# Redesigning a minibinder for a Butyrivibrio C-GCAxxG-C-C family protein

The target was a C-GCAxxG-C-C family (seleno)protein from an unclassified Butyrivibrio, possibly a single domain of it.

Target sequence: MKRESDGIYMNEMEKIARENHHNGNNCSVSLAMAFAEKLGVTHEEAKKIVPAPRSIDGKCGGYLSVVAMLEKLGIDKAGEYERMFLEKNGSLYCKELIASRAGTGRTCNDIVGEAAAMFDELIRNS

Starting binder, 93 residues: PSKEETLEKILDMAVDIASGNGLLSDLIGPVYYAVAKGTAPLEEIIKMVEEIMEEVEEIMEELAKNPEKRKDYEEYKELYEQLKELLRMLKQL

Computed backbone of the complex, before any changes:
Amino acid sequence: MKRESDGIYMNEMEKIARENHHNGNNCSVSLAMAFAEKLGVTHEEAKKIVPAPRSIDGKCGGYLSVVAMLEKLGIDKAGEYERMFLEKNGSLYCKELIASRAGTGRTCNDIVGEAAAMFDELIRNS
Amino acid sequence: PSKEETLEKILDMAVDIASGNGLLSDLIGPVYYAVAKGTAPLEEIIKMVEEIMEEVEEIMEELAKNPEKRKDYEEYKELYEQLKELLRMLKQL
């Protein structure tokens, strides 16, 4: 909904996920920890809900984790999320995402933060 | 001996390291770029990885001082071993 203004305003969940990631967590765990309260679980329980990065067909942890959390919440929007992710990033696959961003100054931290913002919007609109 | 196969393994290892830890993702990105695009001599790329390994060693040393941080220490130790393997592959080029 407000994708064009995301560069001016940073979603609170995006800030939290980016910070978790910069503290040394992988991308899946970073998102899981950020959303644990909204999932109704502890951080440790949230970490068990989300797949590790690349664990399913080499796919991005930012993609895999949000799909798993949508399922946990019973929100039938995995297809919509996939379209949003692909529109923003051009691929679901970790290797392609890192290769396409090499030398651009954007990192997996940006993917994590943007995934958090996309997921938070999907929750709010459910 | 296929230099191209070794380079692909190096890039795949860099992806593994980046996906495992957000701090490492930030540090290994320049290594990935230099290898993938050929923008730096091999000796400089080796130095970049060695510097990342030194930074991880410092993190591990600080974590080792606190028993409550044992899980974090073990995670960084695993990443350090991946960096050692990456360095070994680079030195085979």

The site on the target took in the stretch from His21 to Cys27, a loop carrying Pro53 and Arg54, and helix and loop residues between Cys94 and Asn109. The binder faced it with its first two helices and the loop joining them. Each step replaced binder residues in the running best, initially the starting design. All structures and binding outcomes here were computed from modeled complexes, not measured.

## Step 1

Alanine 18 to tryptophan and glycine 22 to tyrosine made the binder far less likely to bind, by the model, and no reliable pose emerged. Ala18, in helix 1, had grazed target Ile98, while loop residue Gly22 had shared a backbone hydrogen bond with target Asn25. Either bulky ring may have crowded the interface.

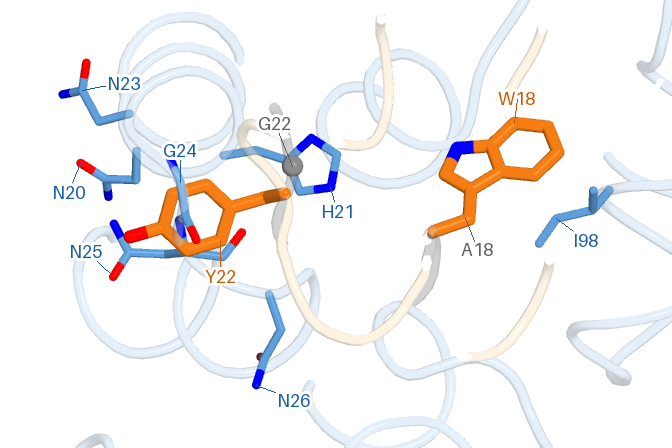
Glycine 22 to tyrosine and alanine 18 to tryptophan, overlaid on the earlier pose near target Asn25 and Ile98, with old side chains gray, new ones orange and target residues blue. Dashes in these pictures mark polar contacts in a single prediction; the text follows the consensus of the predictions, so the two can differ.

## Step 2

With valine 15 to glutamine and asparagine 21 to tyrosine, predicted affinity fell sharply and the binder could not be placed with confidence. Val15, in helix 1, had rested against target Arg54, Lys95 and Ile98, whose carbon-rich portions probably suit a nonpolar partner. Tyrosine also removed the amide of loop residue Asn21, which had hydrogen-bonded to the backbone of target Gly24.

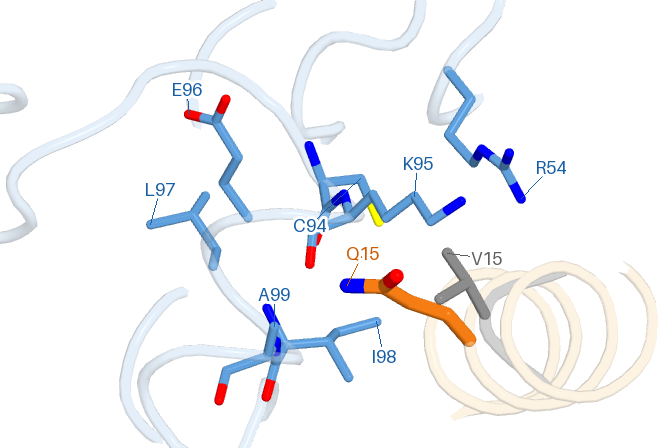
Valine 15 to glutamine, overlaid on the earlier pose by target Arg54, Lys95 and Ile98.

## Step 3

Serine 19 to histidine and asparagine 21 to proline had a strongly negative predicted effect, leaving the pose uncertain. Ser19, in helix 1, had lain just within reach of target Asn26, Pro53, Arg54 and Cys94, perhaps too snug a spot for a ring. Proline stiffens a loop and cannot donate a hydrogen bond to target Gly24.

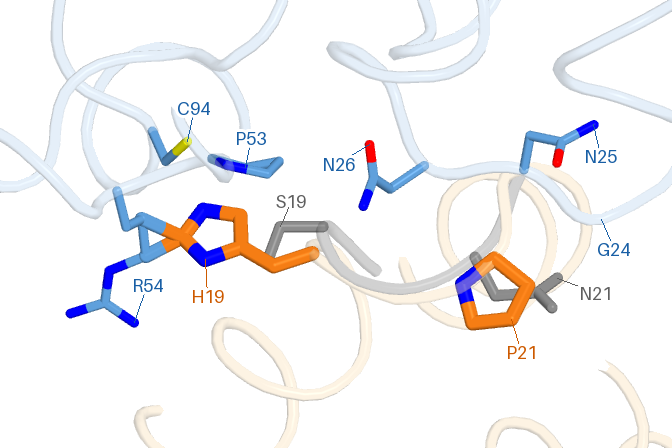
Serine 19 to histidine and asparagine 21 to proline, near target Gly24, Asn26 and Arg54.

## Step 4

Predicted affinity dropped steeply after aspartate 12 to glutamate and tyrosine 33 to aspartate, and no dependable complex was modeled. Asp12, in helix 1, had only brushed target Arg54 and Lys95. Tyr33, in helix 2, had covered target Ala102 and Gly103, a patch that a short, charged side chain would probably fit poorly.

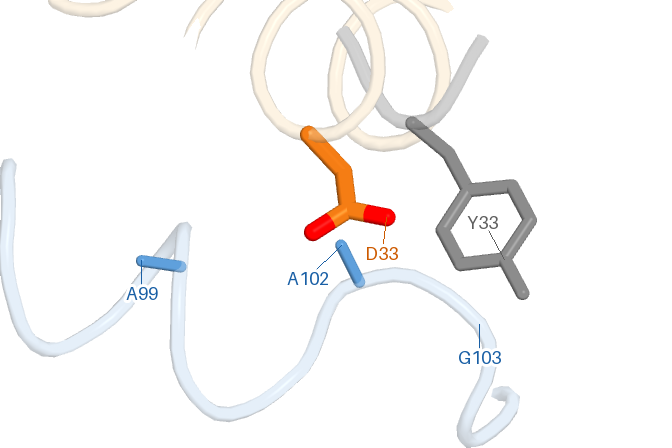
Tyrosine 33 to aspartate, beside target Ala99, Ala102 and Gly103.

## Step 5

Valine 15 to alanine and aspartate 16 to glutamate left the binder much less likely to bind, by the model, with no settled pose. Alanine offers less surface to fill the space among target Arg54, Lys95 and Ile98. Glutamate kept the charge with which Asp16, in helix 1, had formed a salt bridge to target Arg54.

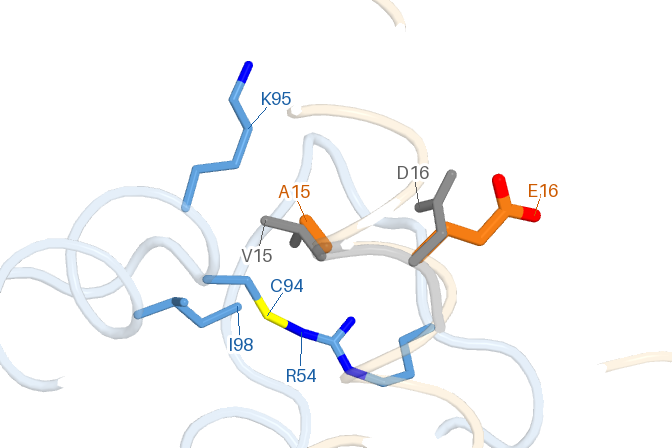
Valine 15 to alanine and aspartate 16 to glutamate, by target Arg54, Lys95 and Ile98.

## Step 6

For glycine 22 to leucine and tyrosine 32 to arginine, the predicted effect was heavily negative and the placement unreliable. Tyr32, in helix 2, had lain on target Ile98, Ala99 and Ala102, a nonpolar surface offering arginine no opposite charge. Leucine may also have restricted the loop at Gly22, so the starting design remained the running best.

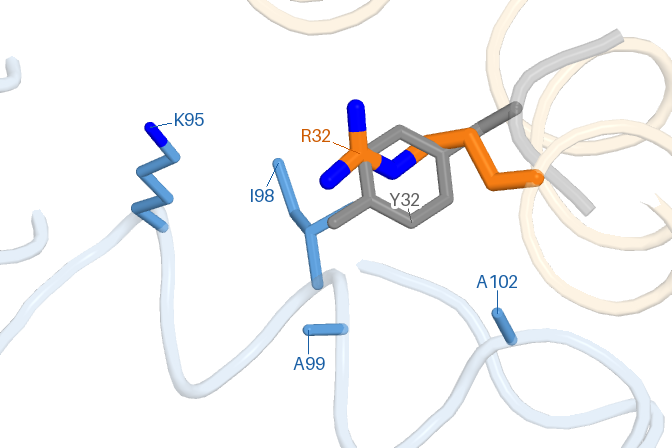
Tyrosine 32 to arginine, overlaid on the earlier pose by target Ile98, Ala99 and Ala102.

## Step 7

Aspartate 16 to glutamate and tyrosine 33 to phenylalanine raised predicted affinity, and both were carried forward. Phe33 kept the ring against target Ala102 and Gly103, suggesting the hydroxyl was dispensable. Glu16 only grazed target Arg54, where aspartate had made a salt bridge, so the contacts did not explain the gain. Its presence here pointed to alanine 15 as the likelier problem in step 5.

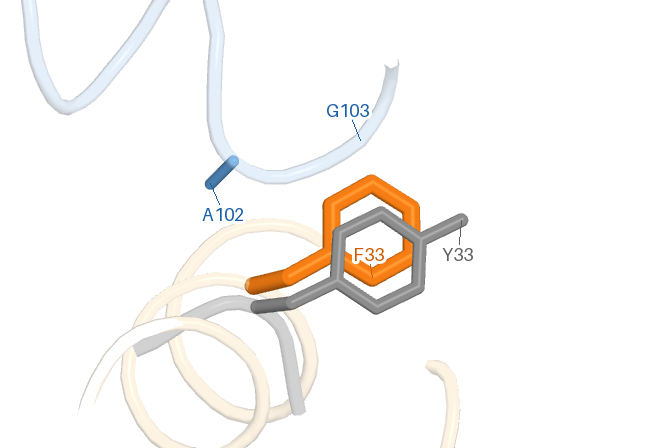
Tyrosine 33 to phenylalanine, beside target Ala102 and Gly103.

## Step 8

Serine 19 to alanine and glycine 29 to glutamate made binding more likely, by the model, giving a new running best. Ala19 lay against target Arg54, as serine had in the preceding design. In helix 2, Gly29 had lacked a lasting contact, whereas Glu29 formed a salt bridge with target Arg101 and leaned on target Ile98, which binder Phe33 now reached too. The charge pair plausibly helped, though both new residues also favor a helix.

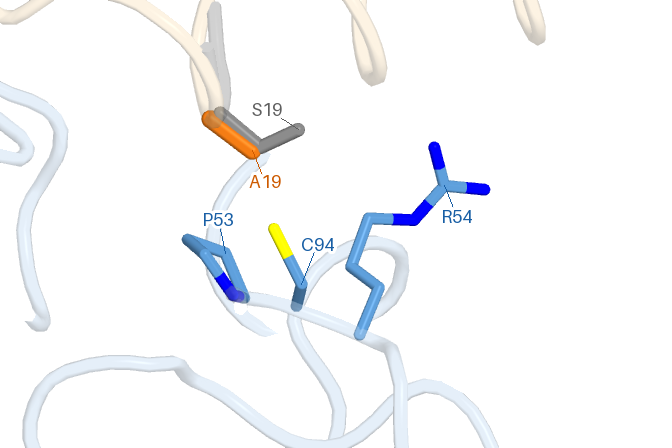
Serine 19 to alanine, near target Pro53, Arg54 and Cys94.

## Step 9

The predicted effect of glycine 20 to methionine and proline 30 to arginine was positive, and both were kept. Position 20, in helix 1, still only skimmed target Gly24, Asn25 and Asn26, and position 30, in helix 2, still had no regular partner. Elsewhere, binder Leu23 settled against target His22 and binder Asp26 hydrogen-bonded to and rested on target Thr107, while Phe33 left target Ile98. Removing glycine and proline from helices may have adjusted how the binder sat.

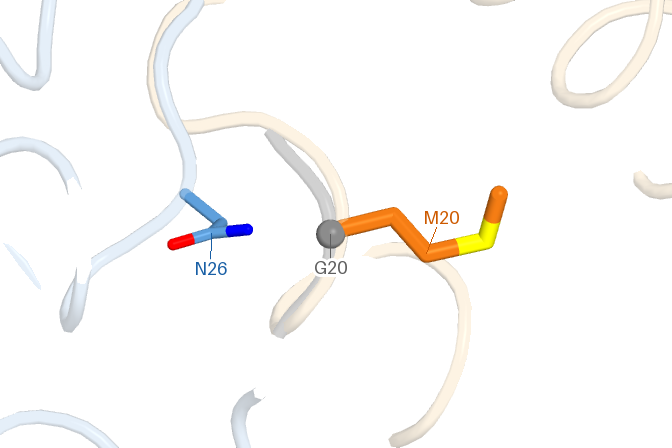
Glycine 20 to methionine, beside target Asn26.

## Step 10

Predicted affinity fell with valine 15 to isoleucine and leucine 23 to glutamate. Ile15 met the same target residues as valine. In the loop, Glu23 kept the backbone hydrogen bond to target His21 but lost leucine's packing on target His22. Binder Glu16 also lost the salt bridge to target Arg54 that it had acquired in the running best, and either loss could have mattered.

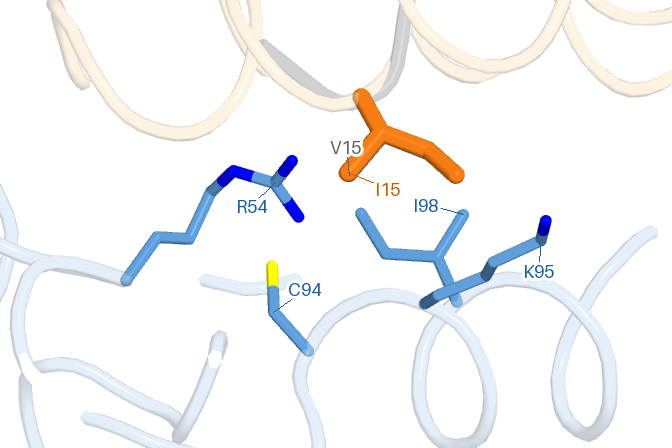
Valine 15 to isoleucine, among target Arg54, Cys94, Lys95 and Ile98.

## Step 11

Leucine 23 to methionine and tyrosine 76 to threonine made the binder less likely to bind, by the model. Met23 held the backbone bond to target His21 but no longer rested on target His22, and binder Asp26 lost its hydrogen bond to His22. In helix 4, Thr76 gave up tyrosine's faint contact with target Asn23 and Gly24. Since even nonpolar methionine missed His22, leucine's shape may matter.

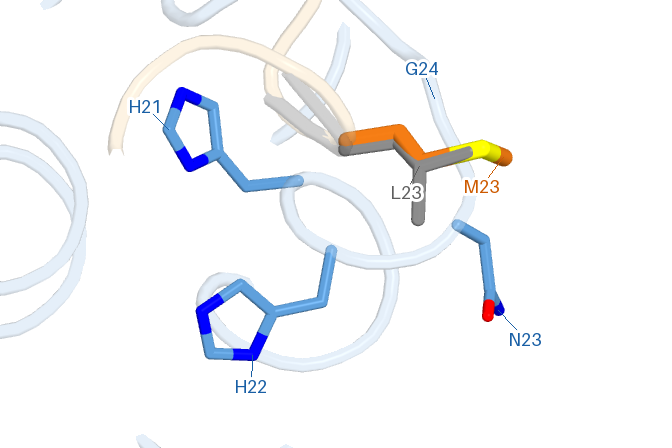
Leucine 23 to methionine, by target His21 and His22.

## Step 12

Alanine 19 to glycine and glutamate 29 to lysine lowered predicted affinity greatly, and no convincing pose remained. Glu29 had by then paired with target Arg101, lain against target Thr107 and hydrogen-bonded to the backbone of target Cys108. Lysine reversed that charge, probably repelling the arginine, while glycine removed the methyl group that had met target Arg54.

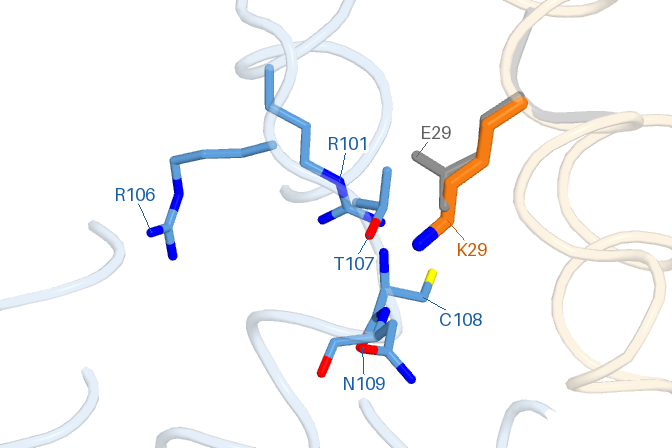
Glutamate 29 to lysine, overlaid on the earlier pose by target Arg101, Thr107 and Cys108.

## Step 13

Aspartate 26 to glycine and tyrosine 76 to arginine had a negative predicted effect. Gly26, in helix 2, lost aspartate's hydrogen bonds to target His22 and Thr107, Arg76 found no consistent partner, and binder Leu23 slipped off target His22. A new salt bridge from binder Glu8 to target Lys95, and packing of Glu29 on target Ile98, apparently did not compensate.

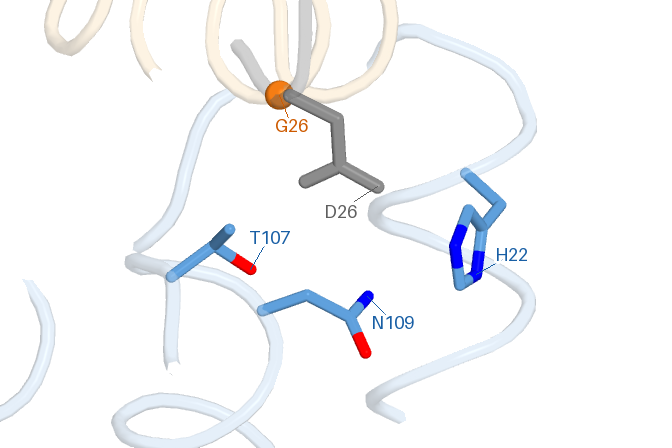
Aspartate 26 to glycine, near target His22, Thr107 and Asn109.

## Step 14

After glutamate 16 to aspartate and glutamate 29 to lysine, binding was far less likely, by the model. Asp16 preserved the salt bridge to target Arg54, but Lys29 traded its bridge for hydrogen bonds to the backbone of target Arg101, Thr104 and Arg106. Binder Asp12 switched from target Lys95 to Arg54, and Leu23 and Asp26 both let go of target His22. Together with step 12, this suggested that a positive charge suited position 29 poorly.

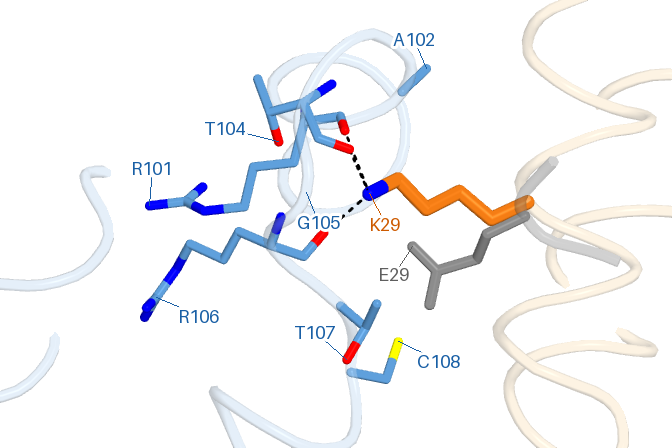
Glutamate 29 to lysine, by target Arg101, Thr104 and Arg106.

## Step 15

Asparagine 21 to glutamate and tyrosine 76 to phenylalanine produced a large fall in predicted affinity. Glu21 lost both the hydrogen bond and the packing with target Gly24, and Phe76 made no sustained contact. Like tyrosine and proline earlier, glutamate lacks asparagine's side-chain amide, which the target backbone here seemed to favor.

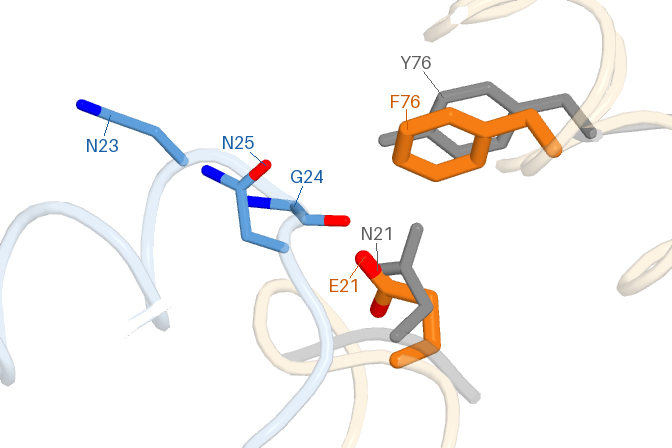
Asparagine 21 to glutamate and tyrosine 76 to phenylalanine, near target Asn23, Gly24 and Asn25.

## Step 16

The predicted effect of valine 15 to phenylalanine and glutamate 29 to valine was strongly negative. Phe15 kept valine's partners, reached target Cys94 and gained a backbone hydrogen bond with target Arg54. Val29 rested on target Ala102 and Thr107 but lost the Arg101 salt bridge and Cys108 hydrogen bond, and binder Tyr32 left target Ala99. The added packing apparently could not offset these losses.

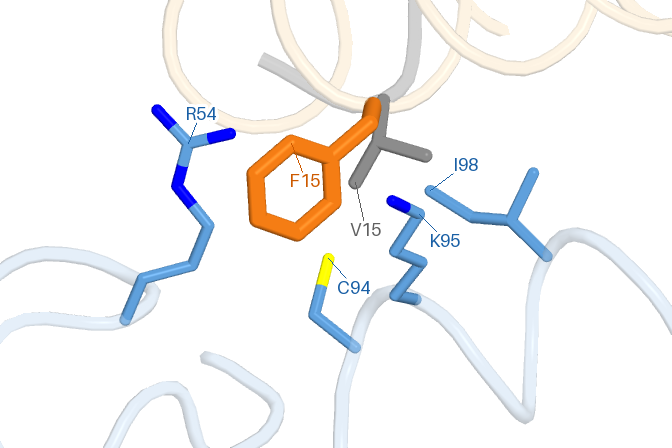
Valine 15 to phenylalanine, among target Arg54, Cys94, Lys95 and Ile98.

## Step 17

With aspartate 12 to phenylalanine and alanine 18 to leucine, predicted affinity fell steeply and the pose was unresolved. Phenylalanine could not maintain Asp12's salt bridge to target Lys95. Leucine, like tryptophan earlier, may have been too large for the spot beside target Ile98.

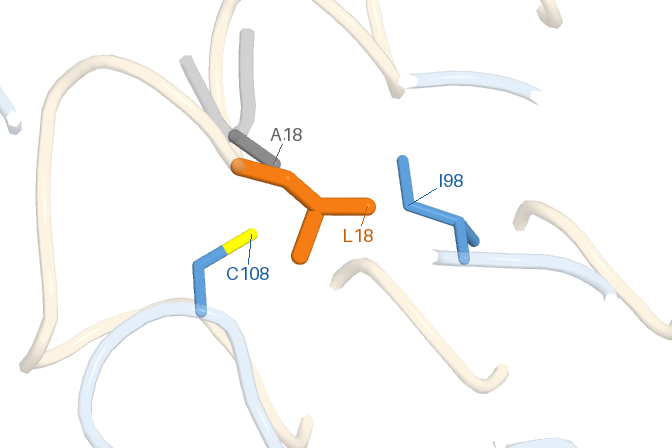
Alanine 18 to leucine, near target Ile98 and Cys108.

## The final design and what the target favors

The best design came from step 9 and carried Glu16, Ala19, Met20, Glu29, Arg30 and Phe33. It had a confidently modeled interface and was far more likely to bind than the starting design, by the model.

Final binder: PSKEETLEKILDMAVEIAAMNGLLSDLIERVYFAVAKGTAPLEEIIKMVEEIMEEVEEIMEELAKNPEKRKDYEEYKELYEQLKELLRMLKQL

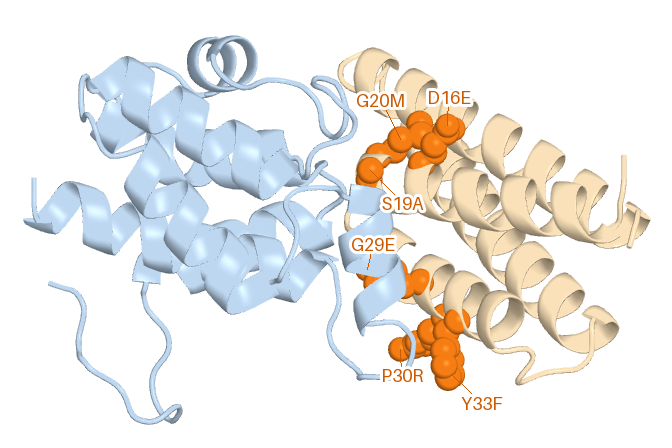
The whole final complex, with the target pale blue, the binder pale orange and side chains that differ from the start as orange spheres.

Because replacements came in pairs, single-position preferences remain inferences. The predictions favor acidic binder residues facing the target's positive charges: Asp12 for Lys95, Glu16 for Arg54 and Glu29 for Arg101. They favor compact nonpolar side chains on helix 1, with Val15 between target Arg54, Lys95 and Ile98 and Ala19 against Arg54. Aromatic rings at binder positions 32 and 33 suit the target surface from Ile98 to Gly103.

In and just after the binder's loop, the predictions favor Asn21 and Gly22 for hydrogen bonds to the target backbone, Leu23 against target His22, and Asp26 linking target His22 and Thr107. They weigh against bulk at binder positions 18, 19 and 22, charge at 32 and 33, lysine at 29, and departures from Val15, Asn21 or Tyr76.